Student: The target is a Bet v I/Major latex protein domain-containing protein from Pentapetalae: MALAIQSTEISGDGGAGTISQINFAEGSQVKFIKNRVDELDEKNFWFKYSLIEGDGMMDKLENITYEVKLESTADGGSINKMTSTYHTKGDFVLTEEEIRAGKEKVLAMYKVGEAYLLQNPDAYA

The starting nanobody, numbered sequentially like the target, is: QVQLQESGGGLEQPGGSLRLSCATSGVSVSDIDVGWYRQAPGKQRELVATFLIGGMLLYADFVEGRFTISRDNAKNTVYLQMNGLRPEDTAVYYCHAEKFLDDENYSYNYWGQGTQVTVSS

Predicted complex (target, then binder):
Amino acid sequence: MALAIQSTEISGDGGAGTISQINFAEGSQVKFIKNRVDELDEKNFWFKYSLIEGDGMMDKLENITYEVKLESTADGGSINKMTSTYHTKGDFVLTEEEIRAGKEKVLAMYKVGEAYLLQNPDAYA
Amino acid sequence: QVQLQESGGGLEQPGGSLRLSCATSGVSVSDIDVGWYRQAPGKQRELVATFLIGGMLLYADFVEGRFTISRDNAKNTVYLQMNGLRPEDTAVYYCHAEKFLDDENYSYNYWGQGTQVTVSS
């Protein structure tokens, strides 16, 4: 199973308020995702952005907000400290089973965002 | 400790092929996101292709079907088969691994030393 990115559409300069739509090729399980940059502190390697649309997002969700802090490690690698916050529509509540079942997809969508929104996340690695 | 060791880079003609290897130790390649990034002079490092947890493959748009990522779990090695090489593919190619922790939403990133791919113009 493959996610092959076909195209991207960017509105903004990469800073807060930037909207990024990533379109996937035919045969992908997800047709597109749309992210919004919420806040950046590049000097402290801290990024906040939201998945605001995508045909792979659970029906109960309004959006998922990611907050990511990058820290270098002594061995030349790095640590991503990532918090994802699920924002449901109205007064919907996700069950523990729904959250668990969706974790791999959430991580996959995070990885796409990481690759395209957080360009060069480990420049000092 | 996780270690990544790339090989297979070199000089090639346009339209040629190369196969990059990333020998991995300290973790099973089936338990992590593992793949390839590249960095050309004066440019930012960018994703080429990666395995994701759950067995999904992610390819960047510039790949356009020319590159194939694969892995051999028995050898704990990930490969990038690069066909149809173009001068713009010239870059240092880095193996990258990302291991996620379940409940703390942490991930650890590991990088290889890089292998140079040069495609003559």

Tutor: All structures and outcomes here are computed predictions, not binding measurements.

Student: Round one changes binder threonine 50 to isoleucine and glycine 54 to asparagine. The originals graze target Lys111 and Glu104, respectively. What happens?

Tutor: The modelled interaction gets weaker, so the starting design remains the current lead. Asn54 hydrogen-bonds to target Glu104, but contacts lost elsewhere may outweigh that.

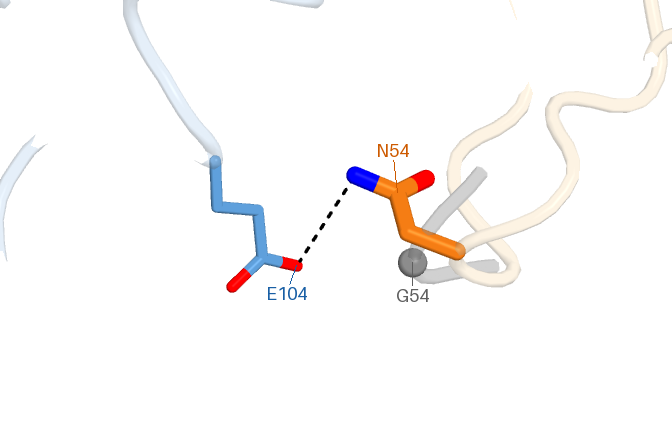
Glycine 54 to asparagine beside target Glu104, with old side chains gray, new orange and target residues blue. These views use one predicted model apiece and draw its polar contacts as dashes; the text goes by what most predictions agree on, which may be fewer bonds.

Student: What about tyrosine 59 to threonine and tyrosine 108 to arginine? These tyrosines rest against target Ala4 and Ile79.

Tutor: The pair comes out ahead in the prediction and is kept. Thr59 retains backbone bonds to target Leu3 and Ile5. Arg108 still touches target Ile79, adding Thr73 and a salt bridge with Asp75, which plausibly explains the gain.

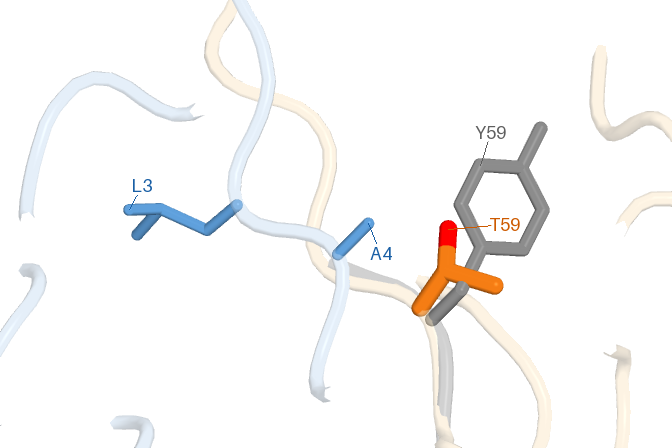
Tyrosine 59 to threonine near target Leu3 and Ala4.

Student: Next come aspartate 33 to asparagine, glutamate 104 to glycine and asparagine 109 to glutamine. The acids pair with target Lys111 and Lys103; Asn109 hydrogen-bonds to target Ser78 and Asn80.

Tutor: The modelled interaction gets stronger, making this the current lead. Both salt bridges and position 109's side-chain bonds vanish. Binder Ile53 and Asp61 gain contacts, but no clear explanation emerges.

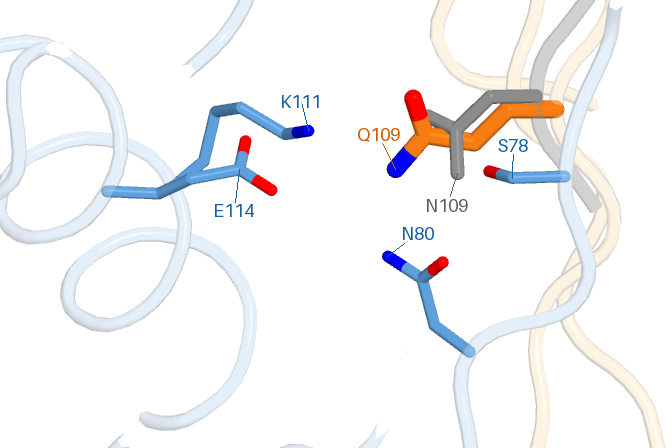
Asparagine 109 to glutamine near target Ser78 and Asn80.

Student: And glycine 55 to aspartate, glycine 104 to serine and asparagine 105 to glutamine? Gly55 grazes target Met1, Gly104 skims target Lys103 and Leu107, and Asn105 pairs backbones with target Met82.

Tutor: They come out behind in the prediction and are dropped. Asp55 bonds to target Met1, Ser104 packs closer and Gln105 reaches target Lys81, so the setback is hard to explain.

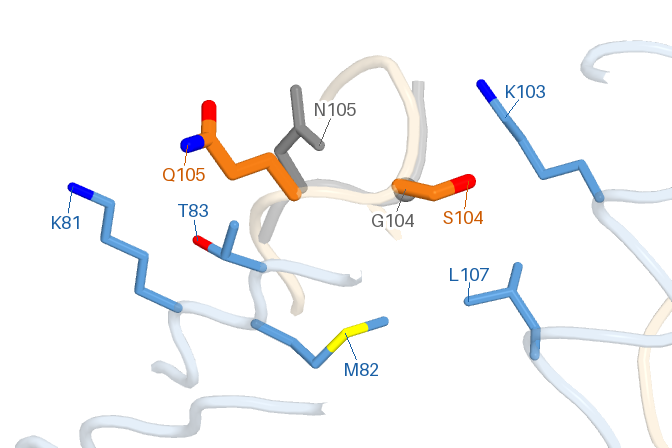
Asparagine 105 to glutamine and glycine 104 to serine near target Lys81, Met82, Lys103 and Leu107.

Student: How about asparagine 33 to isoleucine, leucine 57 to isoleucine and leucine 58 to valine? On the target, the first brushes Lys111, the second pairs backbones with Met1 and Leu3, and the third contacts Leu3, Ile5 and Val112.

Tutor: The modelled interaction gets far weaker; the current lead stays. Positions 57 and 58 keep their partners, and Ile33 meets target Lys111. Side chains branching near the backbone may fit less well here.

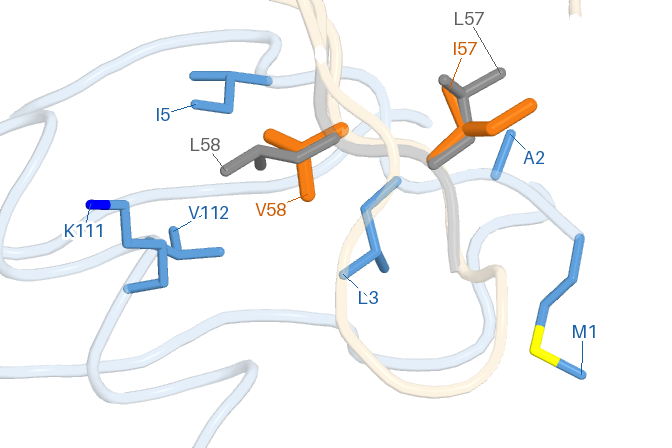
Leucine 58 to valine and leucine 57 to isoleucine near target Met1, Leu3, Ile5 and Val112.

Student: Round six changes isoleucine 53 to leucine, glycine 54 to proline and aspartate 103 to asparagine. Ile53 contacts target Glu104, Gly54 grazes it, and Asp103 hydrogen-bonds to target Lys103.

Tutor: This falls far behind in the prediction and is discarded. Pro54 takes over the packing against target Glu104, and the Lys103 bond disappears. Proline may strain the binder's turn.

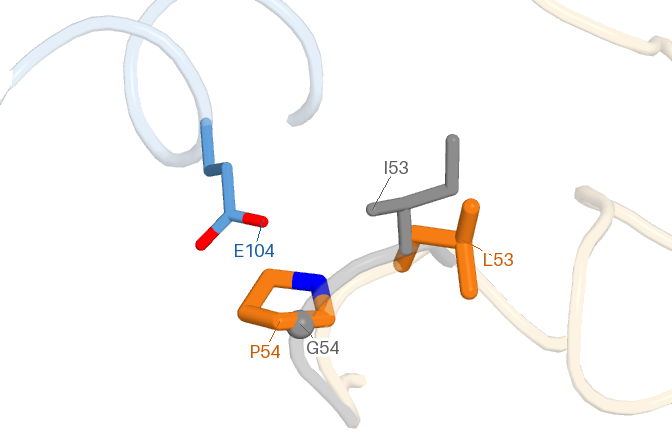
Isoleucine 53 to leucine and glycine 54 to proline beside target Glu104.

Student: What of glutamate 98 to threonine, aspartate 103 to tryptophan and tyrosine 110 to arginine? In order, they salt-bridge target Lys111, bond to Lys103 and skim Asp75.

Tutor: The modelled interaction becomes much weaker, and none is kept. Thr98 only hydrogen-bonds to target Lys111, while Arg110 gains a bridge to target Asp75 as binder Arg108 loses its own. Losing the lysine's charged partner may be costly.

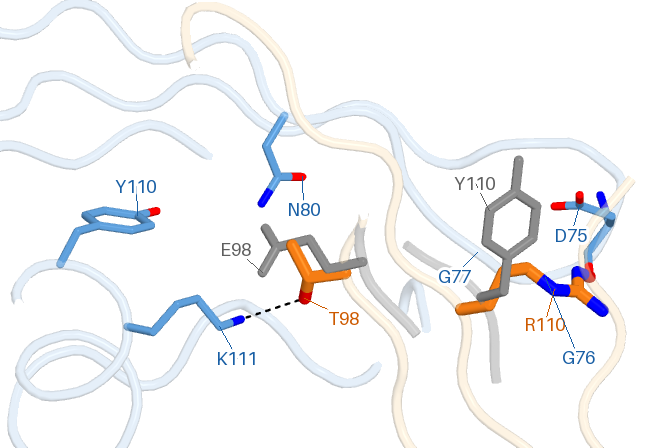
Glutamate 98 to threonine and tyrosine 110 to arginine near target Lys111 and Asp75.

Student: Then phenylalanine 100 to leucine, glycine 104 to leucine and serine 107 to alanine? Phe100 leans on target Leu107, Gly104 brushes it, and Ser107 pairs backbones with target Asn80.

Tutor: The prediction is about level, so the current lead holds. Leu100 makes lighter contact, perhaps offset by Leu104 against target Lys103 and Leu107, and Ala107 against target Met82.

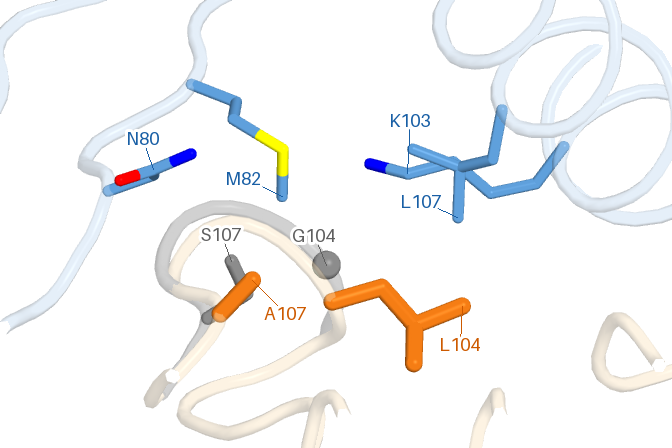
Serine 107 to alanine and glycine 104 to leucine near target Asn80, Met82, Lys103 and Leu107.

Student: And tyrosine 106 to isoleucine with glutamine 109 to asparagine? Tyr106 lies against target Lys81; Gln109 pairs backbones with target Ser78.

Tutor: The prediction hardly moves, and neither is adopted. Asn109 regains side-chain bonds to target Ser78 and Asn80 while Ile106 loses packing, possibly cancelling out.

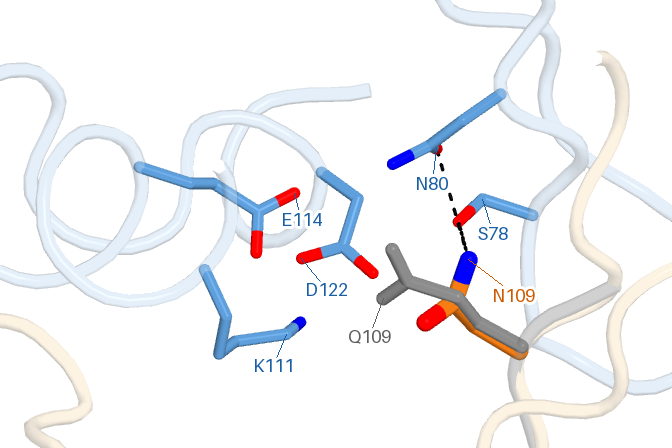
Glutamine 109 to asparagine near target Ser78 and Asn80.

Student: Round ten brings isoleucine 53 to alanine, leucine 57 to valine and glutamate 98 to aspartate. Their target partners are Glu104, the Met1 and Leu3 backbone, and Lys111.

Tutor: It comes out far behind in the prediction and is set aside. Ala53 loses contact, while Val57 keeps its backbone bonds. Asp98 retains the salt bridge but sits near target Glu114, which may repel it.

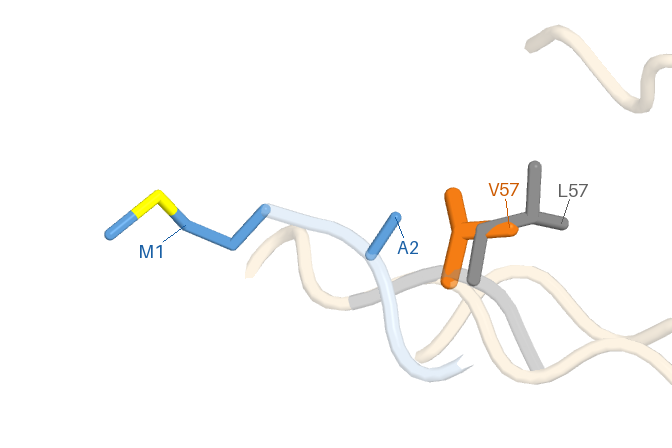
Leucine 57 to valine near target Met1 and Ala2.

Student: What about isoleucine 53 to leucine, methionine 56 to tyrosine and glutamine 109 to asparagine? Ile53 touches target Glu104, Met56 covers target Met1, Leu3 and Ala108, and Gln109 bonds to target Ser78.

Tutor: The modelled interaction gets stronger, and all three join the current lead. Tyr56 additionally reaches target Lys105, Asn109 adds a side-chain bond to target Ser78, and Leu53 loosens its contact. The aromatic ring may better fill the space between target strand and helix.

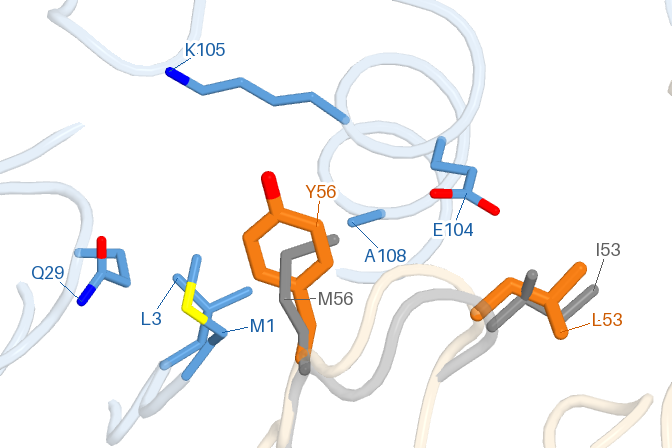
Methionine 56 to tyrosine and isoleucine 53 to leucine near target Met1, Leu3, Glu104, Lys105 and Ala108.

Student: And asparagine 105 to leucine with serine 107 to tryptophan? They pair backbones with target Met82 and Asn80.

Tutor: The prediction is essentially unchanged, as is the current lead. Both backbone pairings persist, and Trp107 spreads over target Asn80, Met82 and Tyr110. Binder Phe100 loses target Met82, so packing may simply be traded.

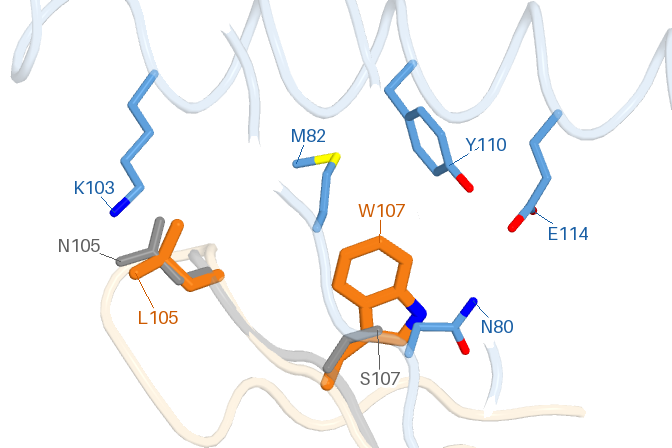
Serine 107 to tryptophan and asparagine 105 to leucine near target Asn80, Met82 and Tyr110.

Student: Next are leucine 53 to phenylalanine, serine 107 to aspartate and asparagine 109 to histidine. Leu53 grazes target Glu104; the others bond to target Asn80 and Ser78.

Tutor: The modelled interaction gets much weaker, so these are dropped. Phe53 meets target Glu104 and His109 bonds to target Asn80, but Asp107 approaches target Glu114, suggesting charge repulsion.

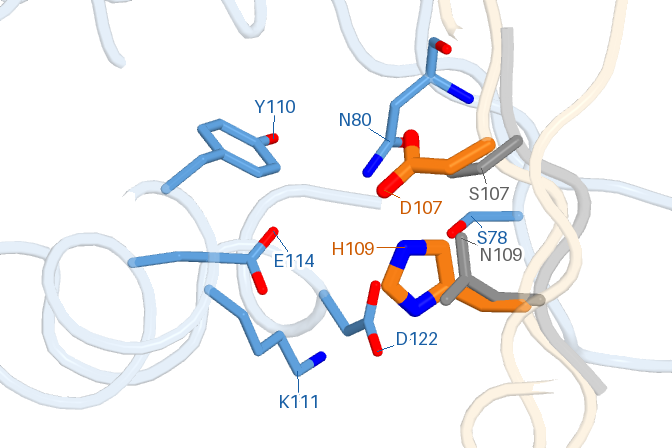
Asparagine 109 to histidine and serine 107 to aspartate near target Ser78, Asn80 and Glu114.

Student: How do leucine 52 to aspartate and aspartate 103 to glutamate fare? Leu52 sits against target Ala108 and Lys111; Asp103 now just brushes target Lys103.

Tutor: They land far behind in the prediction and are not kept. Glu103 remains peripheral, and Asp52 loses target Ala108. Putting a charge against that nonpolar patch is probably costly.

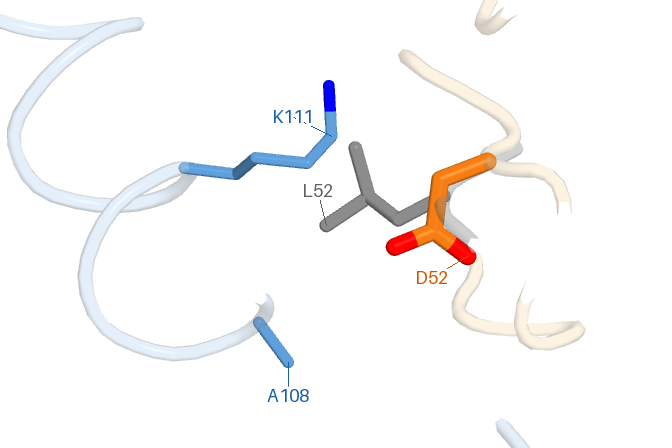
Leucine 52 to aspartate near target Ala108 and Lys111.

Student: And glycine 55 to alanine, aspartate 103 to glycine and serine 107 to glycine? Gly55 and Ser107 pair backbones with target Met1 and Asn80; Asp103 skims target Lys103.

Tutor: The modelled interaction weakens, leaving the current lead in place. The pairings survive and Gly103 bonds to target Lys103. Extra glycines may make the binder's loop too flexible.

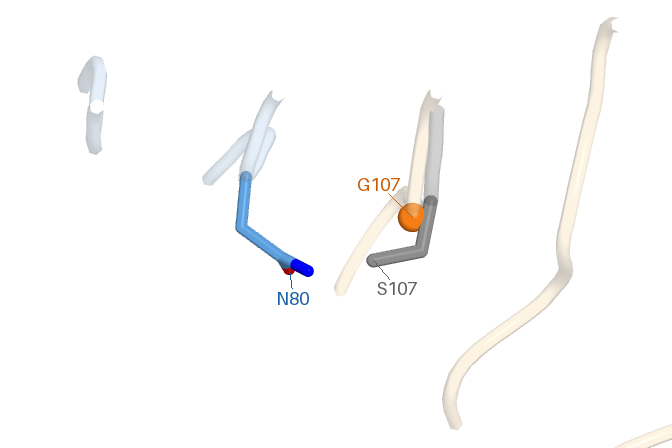
Serine 107 to glycine beside target Asn80.

Student: What about glycine 55 to phenylalanine, tyrosine 106 to histidine and asparagine 109 to leucine? Their respective target partners are Met1, Lys81 and Ser78.

Tutor: This comes out far behind in the prediction and is discarded. His106 keeps its contact. Phe55 trades its backbone bond for packing, and Leu109 does likewise with its side-chain bond, apparently a poor exchange.

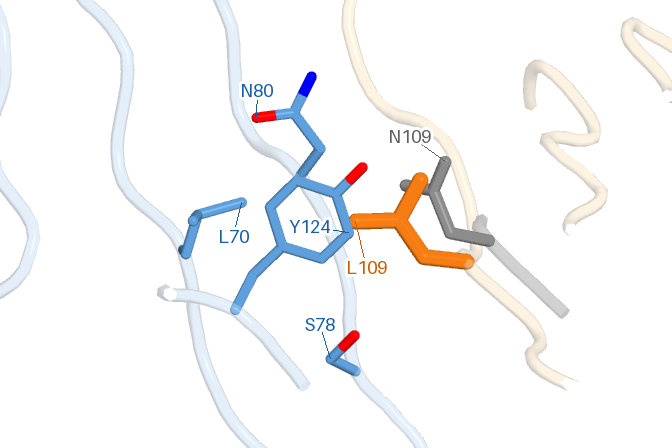
Asparagine 109 to leucine near target Ser78, Asn80 and Tyr124.

Student: And tyrosine 56 to methionine, threonine 59 to tyrosine and asparagine 105 to threonine? Tyr56 covers target Met1, Leu3, Lys105 and Ala108; the others pair backbones with target Leu3, Ile5 and Met82.

Tutor: The modelled interaction gets weaker, so the current lead stands. Those pairings remain, but Met56 holds only target Ala108, consistent with the ring being useful.

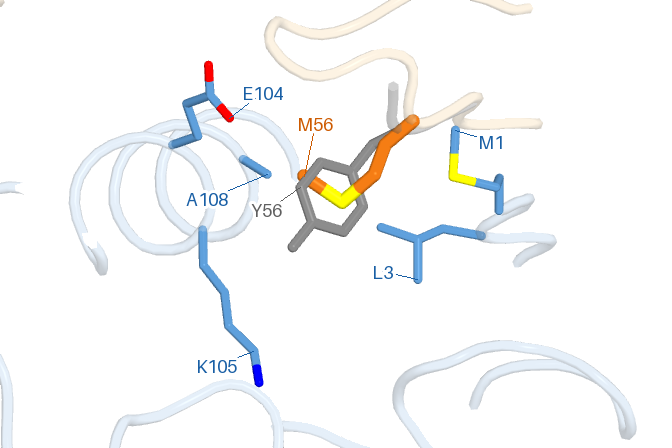
Tyrosine 56 to methionine near target Met1, Leu3, Lys105 and Ala108.

Student: Which design is best overall?

Tutor: Round eleven's, far ahead of the start in the prediction and with a confidently modelled interface: QVQLQESGGGLEQPGGSLRLSCATSGVSVSDINVGWYRQAPGKQRELVATFLLGGYLLTADFVEGRFTISRDNAKNTVYLQMNGLRPEDTAVYYCHAEKFLDDGNYSRNYWGQGTQVTVSS

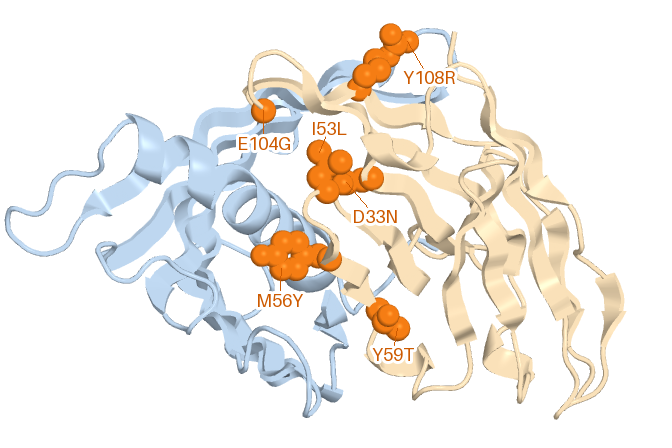
The final complex, with target pale blue, binder pale orange and side chains differing from the start as orange spheres.

Student: What does this target want from a binder?

Tutor: The predictions favor backbone pairing in two places: binder positions 55, 57 and 59 along target Met1 to Ile5, and 105, 107 and 109 along target Ser78 to Met82.

Since changes came in groups, side-chain preferences are inferences. The predictions favor nonpolar Leu52 and Leu58 and aromatic Tyr56 against the target's helix and first strand, Glu98 opposite target Lys111, Arg108 opposite target Asp75, and an amide at binder position 109. On the binder, they disfavor aspartate at 52 or 107, proline at 54, replacing Gly55, shortening Glu98, and branching near the backbone at 57 or 58.